Researcher: This site on the copper-binding protein from Zwartia poses a mixed chemical problem: an antibody has to cover exposed hydrophobic side chains on the strands while satisfying lysines and a glutamine around a short helix.

The target sequence is: MIKLFLGMTICALSANSFAQAMAEGVVRRIDLDNNKITIRHGDIKALDMPPMTMVFVAKQPALLKSLQPGDEVEFEAFEVNGQYLVGKIKKK

The starting Fv, with VH and VL each numbered sequentially, is: VH: QVQLVQSGAEVKKPGSSVKVSCKASGYTFNSNDMSWVRQAPGQGLEWIGGINPLQGKANYNAKFQGRVTITVDKSTTTAYMELSSLRSEDTAVYFCARDDHDEDDGGFDVWGQGTTVTVSS VL: DIQMTQSPSSLSASVGDRVTITCKASQSVYSQLAWYQQKPGKAPKFLIYAASSRASGVPDRFSGSGSGTDFTLTISSLQPEDFATYFCQQDIITPWTFGQGTKLEIK

A model of the two together, with the target as the first chain:
Amino acid sequence: MIKLFLGMTICALSANSFAQAMAEGVVRRIDLDNNKITIRHGDIKALDMPPMTMVFVAKQPALLKSLQPGDEVEFEAFEVNGQYLVGKIKKK
Amino acid sequence: QVQLVQSGAEVKKPGSSVKVSCKASGYTFNSNDMSWVRQAPGQGLEWIGGINPLQGKANYNAKFQGRVTITVDKSTTTAYMELSSLRSEDTAVYFCARDDHDEDDGGFDVWGQGTTVTVSS
Amino acid sequence: DIQMTQSPSSLSASVGDRVTITCKASQSVYSQLAWYQQKPGKAPKFLIYAASSRASGVPDRFSGSGSGTDFTLTISSLQPEDFATYFCQQDIITPWTFGQGTKLEIK
């Protein structure tokens, strides 16, 4: 989320400072061998992503240990080197 | 109390292998990844690799791929790191470290005491 | 790989001083940044996670700040036990990488 105020108080070069907004979604698939999770997610404004189904790589394999298809989740989402990552993730 | 207790110091010849153990206690072993980090004398910290104890699947820093094997024994809550084809530049203190990826935390929250590995003729 | 660069490499300070140490990432790591304290002959000790959150048992004179590529560790009033080497570490993507360290010495 970009926090904008009059004249964009940071009208400088970059309005991008990723706010740590939790995304929401439903787990569709988990691929533990490749450290990947497929999520049908809502808006992820920090990444300019509309609701869609995406494959994320977990930052750490342990993040996926307790999840299964069908789980409703809240999660951190990042983009690094053109890859979409999931950080903290918890079942609702 | 959460503890990681490592095996003792090792002196090795170039070309040989070393296997360091890390005994975990005081928490549910499968709940966290375990990593190995080394520190050469007077130098910074270098991540070698880590393992998910539940799956037993390791991942490695590409720098060490092909020379390192990380394993766990869940029955003894012990992680192992084996480094082969040792060179003098592998002389370092080797640490195991628990990755803290609970909801509120990140980073390596618990460290073993370190195992000094010396590679010399 | 994400390179982490700390500055200064070393500094001398007196008990009671305010000290700042900086860490710069070669690309955005968001707020996925940890700080560690290490004393000679000891394992690193967890200080700060998520750029600004103190680990359990860490005194409130330690604070972290920053996001993206630029991060700062501040010790507001230096104590005798704070003389150590400090490392930052990005935890956004493997391989996990550390800064080269900042050695804080007593003046």
């Amino acid at each position: 989320m970009i926090k904008l105020f009059l004249g964009m108080t940071i009208c400088a070069l970059s309005a991008n400072s990723f706010a740590q907004a939790m995304a929401e979604g439903v787990v569709r698939r988990i691929d533990l061998d490749n450290n990947k999770i497929t999520i049908r997610h809502g808006d992820i404004k920090a990444l300019d992503m509309p609701p869609m189904t995406m494959v994320f790589v977990a930052k750490q394999p342990a993040l996926l240990k307790s999840l299964q298809p069908g789980d409703e989740v809240e999660f951190e989402a990042f983009e690094v080197n053109g890859q979409y990552l999931v950080g903290k993730i918890k079942k609702k | 109390q959460v503890q990681l207790v490592q095996s003792g110091a090792e002196v090795k010849k170039p070309g040989s292998s070393v296997k360091v153990s890390c005994k975990a206690s005081g928490y549910t072993f499968n709940s966290n990844d375990m990593s190995w980090v080394r520190q050469a004398p007077g130098q910074g910290l270098e991540w070698i690799g880590g393992i998910n104890p539940l799956q037993g699947k390791a991942n490695y820093n590409a720098k060490f791929q092909g020379r390192v094997t990380i394993t766990v024994d869940k029955s003894t809550t012990t992680a192992y790191m084996e480094l082969s084809s040792l060179r003098s530049e592998d002389t370092a203190v080797y640490f195991c470290a628990r990755d803290d990826h609970d909801e509120d935390d990140g980073g390596f929250d618990v460290w073993g005491q370190g195992t000094t590995v010396t590679v010399s003729s | 790989d994400i390179q982490m660069t700390q500055s200064p490499s070393s500094l001398s300070a007196s008990v009671g001083d305010r000290v700042t140490i900086t860490c710069k990432a070669s690309q955005s790591v968001y707020s996925q940044l940890a700080w560690y304290q290490q004393k000679p002959g000891k394992a690193p000790k967890f200080l700060i996670y998520a750029a600004s959150s103190r680990a359990s048992g860490v005194p409130d004179r330690f604070s972290g700040s920053g996001s993206g590529t630029d991060f700062t560790l501040t010790i507001s009033s230096l104590q005798p036990e704070d003389f150590a080497t400090y490392f930052c570490q990005q935890d956004i993507i493997t391989p996990w990488t550390f800064g080269q360290g900042t050695k804080l010495e007593i003046k």

How are its variants judged?

Modeller: Each substitution's effect is inferred from how a predicted interface rates, so structures and outcomes alike are computed, not measured. Every variant is built on and compared with the reference, the best design so far.

Researcher: What does VH Ser31 to Asp do, in CDR-H1?

Modeller: It ranks higher and becomes the reference. Serine only grazes Ala62 and Lys65 on the target's helix, whereas aspartate rests against Lys65 and forms a salt bridge. Pairing those charges probably explains the gain.

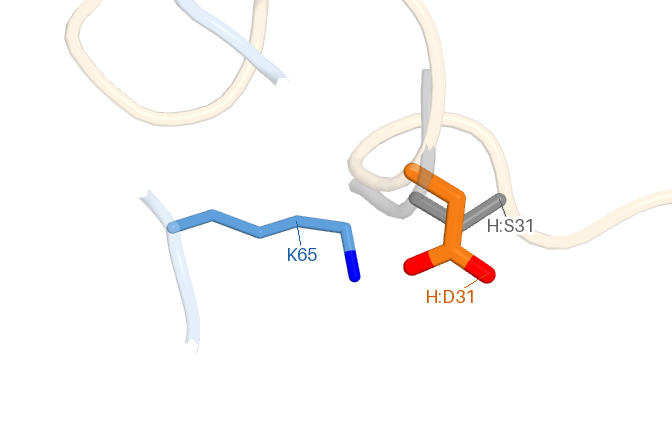
VH Ser31 to Asp beside target Lys65, with the old side chain gray, the new one orange and the target blue. Dashes in these pictures mark polar contacts in a single prediction; the description keeps to bonds found in a majority of the models.

Researcher: And VH Leu54 to Asp, with VL Tyr30 to Arg and Ile92 to Val?

Modeller: That ranks far lower, with no reliable pose. In the reference, VH Leu54 hardly reaches the target, but VL Tyr30 lies against target Phe78 and hydrogen-bonds to the Glu79 backbone, while VL Ile92 covers target Phe78, Val80 and Leu85. Arginine and the shorter valine may cover this hydrophobic patch poorly, though the effects cannot be separated.

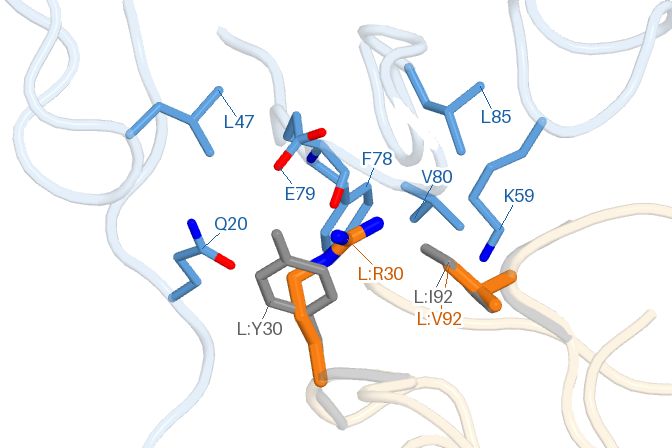
VL Tyr30 to Arg and Ile92 to Val, overlaid on the reference pose near target Phe78, Glu79, Val80 and Leu85.

Researcher: What about VL Gln32 to Phe, in CDR-L1?

Modeller: It ranks far lower. The glutamine both hydrogen-bonds to target Lys59 and leans on Phe78. Phenylalanine cannot make that bond and may crowd the lysine, although the variant's placement is too uncertain to show this.

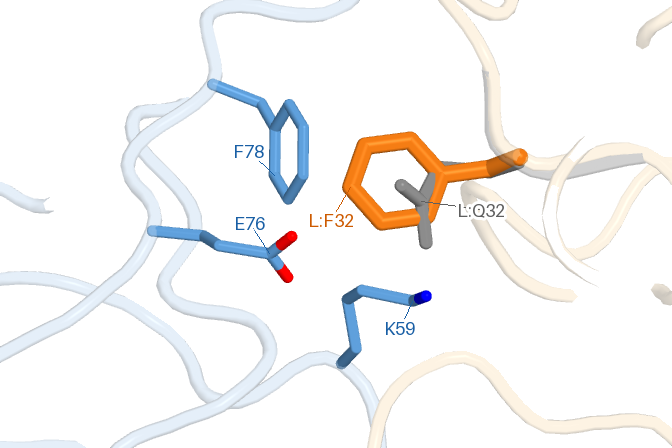
VL Gln32 to Phe, overlaid on the reference pose near target Lys59, Glu76 and Phe78.

Researcher: Suppose VL Gln32 goes to Met, with VH Asp33 to Ser and Asp105 to Leu?

Modeller: This also ranks far lower, and its pose is unresolved. Leucine removes a like charge near target Glu76, which ought to help. However, methionine gives up the bond to target Lys59, and serine may disturb VH Asp33's hydrogen bond to the target's Ala62 backbone.

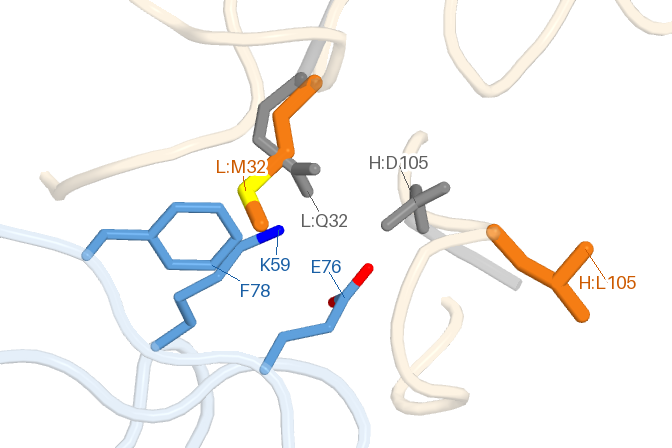
VL Gln32 to Met and VH Asp105 to Leu, overlaid on the reference pose near target Lys59, Glu76 and Phe78.

Researcher: How about VH Asp105 to Asn and Gly106 to Gln, with VL Gln32 to Ala?

Modeller: The variant ranks lower. Alanine loses the bond to target Lys59 and the packing against Phe78. In CDR-H3, the asparagine finds no steady partner and the glutamine only skims target Glu76 and Lys88. VL Trp96 gains contact with target Gln60, but VH Asp33 loses its bond to target Ala62. Since even a small replacement forfeits VL Gln32's contacts, bulk is probably not the only issue there.

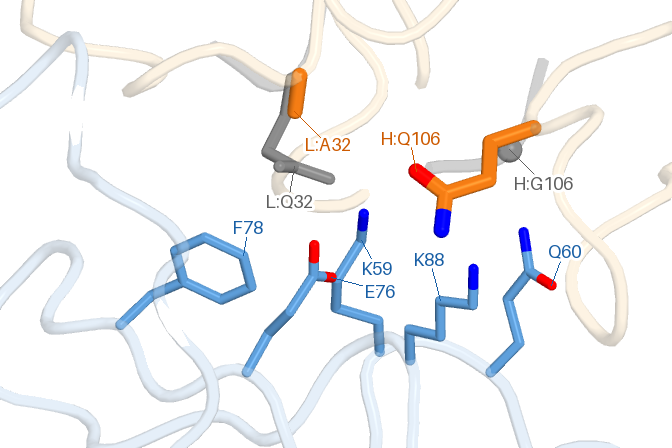
VL Gln32 to Ala and VH Gly106 to Gln, with target Lys59, Gln60, Glu76, Phe78 and Lys88.

Researcher: What follows from VH Asp99 to Ser and Asp100 to Thr, plus VL Tyr30 to Leu?

Modeller: A far lower rank, without a trustworthy pose. In the reference, VH Asp99 sits against target Gln60, which VH Asp100 just brushes. Serine may fall short of that glutamine, and leucine lacks tyrosine's hydrogen-bonding group, so either chain could be responsible.

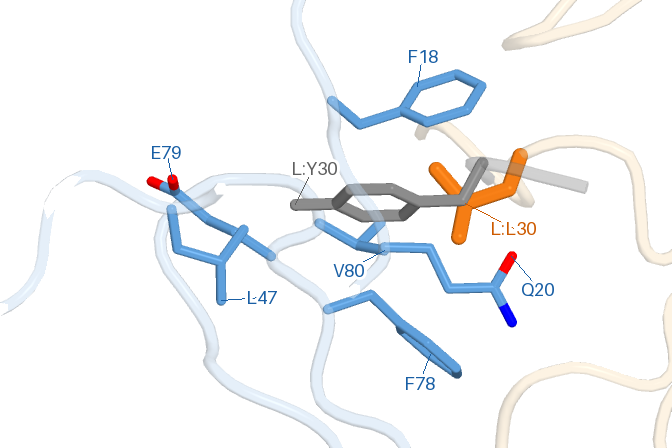
VL Tyr30 to Leu, with target Leu47, Phe78, Glu79 and Val80.

Researcher: And VH Asn52 to Phe with Asp105 to Ser?

Modeller: The pair ranks far higher, and both are carried forward. In CDR-H2, asparagine meets only target Pro61, whereas phenylalanine spreads across Pro61, Ala62 and Lys65. Serine makes no lasting contact but removes the negative charge near target Glu76. Broader nonpolar cover and less repulsion may both contribute. VH Asp33 and Gln55 also gain hydrogen bonds to target Gln60 and Asp33 respectively, although VH Asp31 loses its salt bridge.

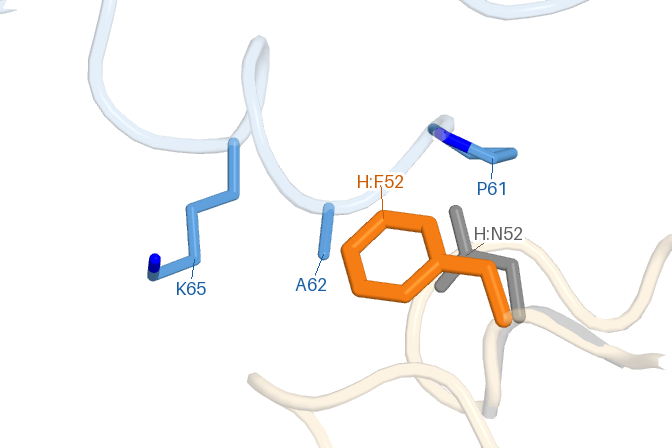
VH Asn52 to Phe, with target Pro61, Ala62 and Lys65.

Researcher: How do VH Asn32 to Tyr and VL Tyr30 to Asn fare?

Modeller: They rank far lower, and the complex cannot be placed reliably. Asparagine is probably too short to reproduce VL Tyr30's contacts with target Phe78 and Glu79. VH Asn32 scarcely meets target Ala62, but a large ring there might disturb CDR-H1.

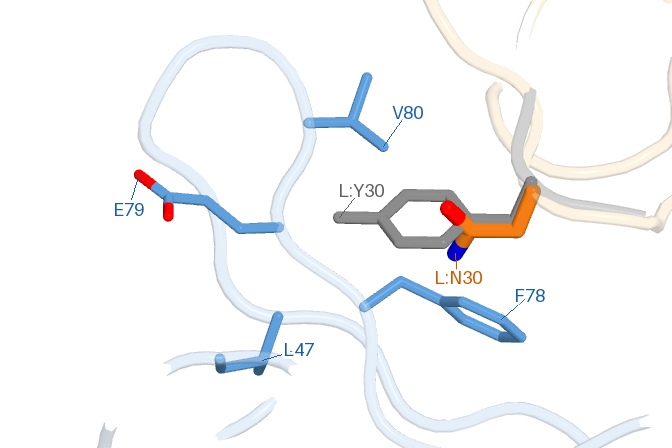
VL Tyr30 to Asn, overlaid on the reference pose near target Phe78, Glu79 and Val80.

Researcher: What of VH Leu54 to Phe, with VL Gln32 to Phe and Ile93 to Phe?

Modeller: That ranks far lower, again with uncertain geometry. VL Ile93 normally rests on target Val80 and Leu85, where a ring may fit differently. But VL Gln32 to Phe is already costly alone, so this says little about the other two.

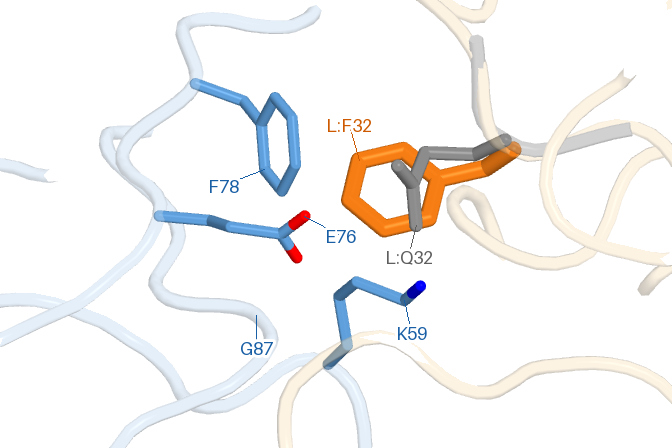
VL Gln32 to Phe, overlaid on the reference pose near target Lys59, Glu76, Phe78 and Gly87.

Researcher: And VH Met34 to Ile with VL Trp96 to Tyr?

Modeller: It ranks lower. In CDR-L3, tyrosine hydrogen-bonds to the backbone of target Lys59, which tryptophan only grazes, and neither residue at VH 34 holds a target contact. Meanwhile VH Asp33 lets go of target Gln60, and VL Ile92 of target Leu85. Those losses may outweigh the new bond.

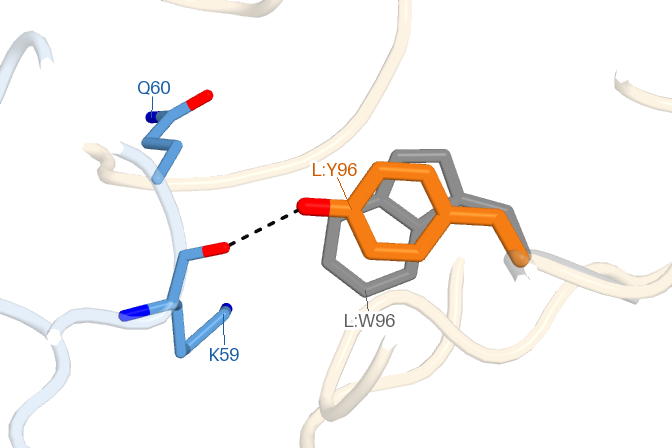
VL Trp96 to Tyr, with target Lys59 and Gln60.

Researcher: What if VL Trp96 to Tyr comes with VL Ile93 to Tyr and VH His101 to Gln?

Modeller: Then the design ranks far lower and has no dependable pose. The histidine and tryptophan touch the target only lightly in the reference. A bulkier, more polar replacement for VL Ile93 may suit target Val80 and Leu85 poorly, but that is not isolated.

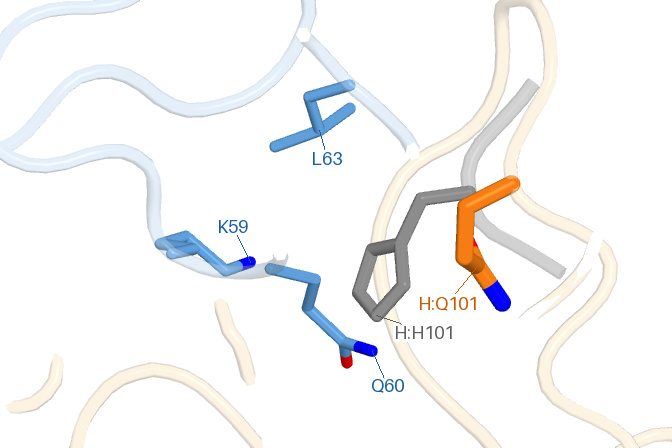
VH His101 to Gln, overlaid on the reference pose near target Lys59, Gln60 and Leu63.

Researcher: How about VH Asp31 to Ile, Asp33 to Met and His101 to Asp?

Modeller: Together they rank lower. Isoleucine still lies against target Lys65, and the new aspartate forms a salt bridge with it. Methionine contacts target Gln60 and Pro61 but loses VH Asp33's hydrogen bonds to target Gln60 and the Ala62 backbone, plausibly costing more than the bridge returns.

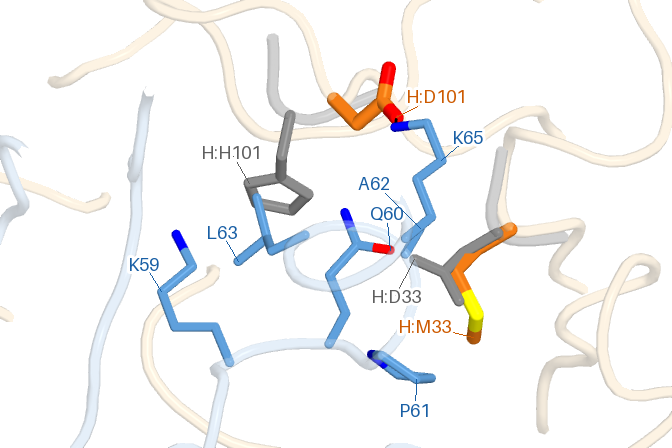
VH Asp33 to Met and His101 to Asp, with target Gln60, Pro61, Ala62 and Lys65.

Researcher: What does VL Tyr30 to Leu do alone?

Modeller: It ranks far lower. Leucine still meets target Phe78, but the bond to the Glu79 backbone disappears, and VL Ile92 loses target Phe78 and Leu85. A new contact between VL Ser31 and target Phe18 does not compensate. Hydrophobicity alone seems insufficient: tyrosine supplies a hydrogen bond and may also support the neighbouring packing.

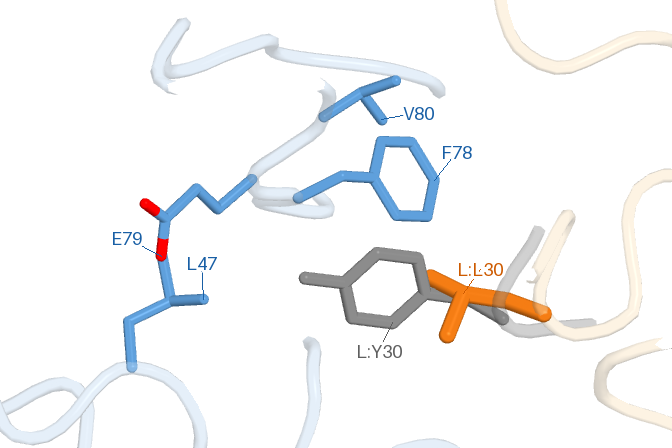
VL Tyr30 to Leu, with target Leu47, Phe78, Glu79 and Val80.

Researcher: And VH Lys57 to Asn, Asp99 to Glu and His101 to Val?

Modeller: This ranks higher, and all three join the reference. Asparagine keeps the hydrogen bond to the target's Asp33 backbone, and glutamate keeps the one to target Gln60. Valine settles against target Gln60 and Ala62, where histidine makes little contact. VH Asp33 trades target Gln60 for Pro61, while the VH Asp100 backbone bonds to that glutamine. A closer fit at the start of the helix is plausible, but no single substitution can take the credit.

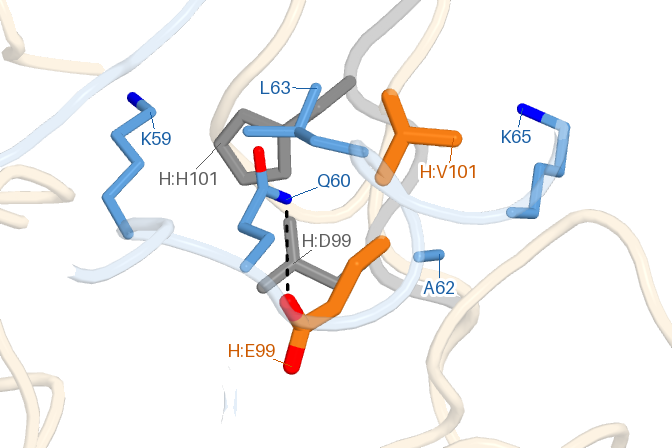
VH His101 to Val and Asp99 to Glu, with target Gln60, Ala62 and Leu63.

Researcher: What about VH Asn57 to Arg and Asp102 to Leu, with VL Tyr30 to Val?

Modeller: The variant ranks far lower. Arginine preserves the bond to target Asp33, and leucine has no stable contact. VL Val30 reaches target Phe78 but makes no bond to Glu79, echoing leucine at that position and probably contributing to the drop. VL Ile92 loses target Leu85, and VH Val101 shifts from target Gln60 and Ala62 to Leu63. Gains elsewhere, including VH Asp31's restored salt bridge, do not offset this.

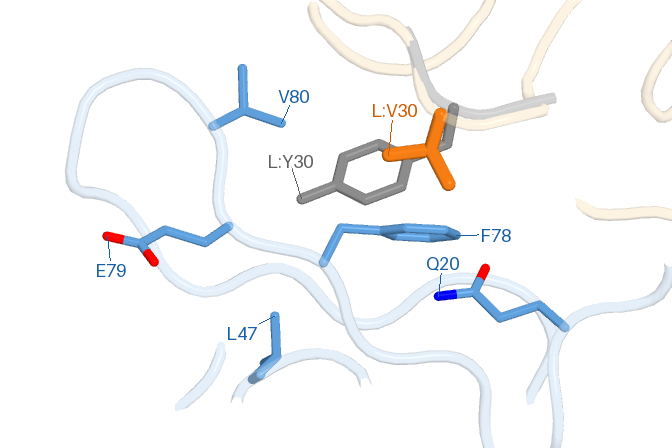
VL Tyr30 to Val, with target Leu47, Phe78, Glu79 and Val80.

Researcher: Which design is best overall?

Modeller: The one with VH Asp31, Phe52, Asn57, Glu99, Val101 and Ser105, and VL unchanged. It ranks far higher than the start, with a confidently predicted interface.

Its sequence is: VH: QVQLVQSGAEVKKPGSSVKVSCKASGYTFNDNDMSWVRQAPGQGLEWIGGIFPLQGNANYNAKFQGRVTITVDKSTTTAYMELSSLRSEDTAVYFCAREDVDEDSGGFDVWGQGTTVTVSS VL: DIQMTQSPSSLSASVGDRVTITCKASQSVYSQLAWYQQKPGKAPKFLIYAASSRASGVPDRFSGSGSGTDFTLTISSLQPEDFATYFCQQDIITPWTFGQGTKLEIK

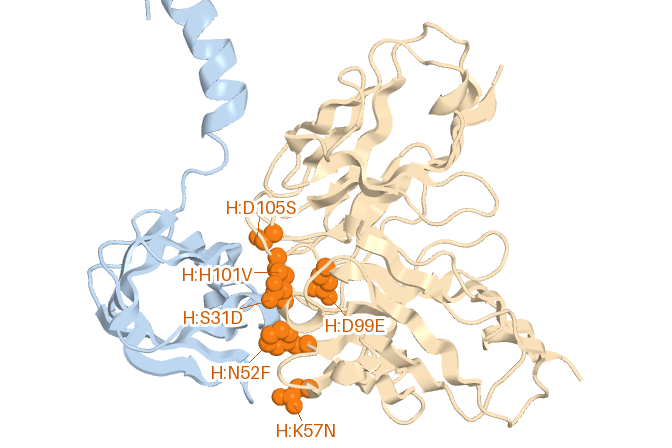
The final complex, with the target pale blue, the binder pale orange and side chains that differ from the start as orange spheres.

Researcher: So what does this target want from a binder?

Modeller: Over the strands, the predictions favor VL Tyr30, covering target Phe78 while bonding to the Glu79 backbone, and VL Gln32, offering an amide to target Lys59. Single substitutions support both. VL Asp91 pairs with that lysine, and the aliphatic VL Ile92 and Ile93 cover target Val80 and Leu85, though none of these is varied alone.

Around the helix, they favor an acid at VH 31 near target Lys65. On evidence from combined substitutions, they also favor an aromatic ring at VH 52, a compact hydrophobe at VH 101, hydrogen-bonding side chains at VH 33, 57 and 99, and a small neutral residue at VH 105 in place of the acid near target Glu76. They disfavor exchanging the hydrogen bonds of VL Tyr30 or Gln32, and probably VH Asp33, for nonpolar contact alone.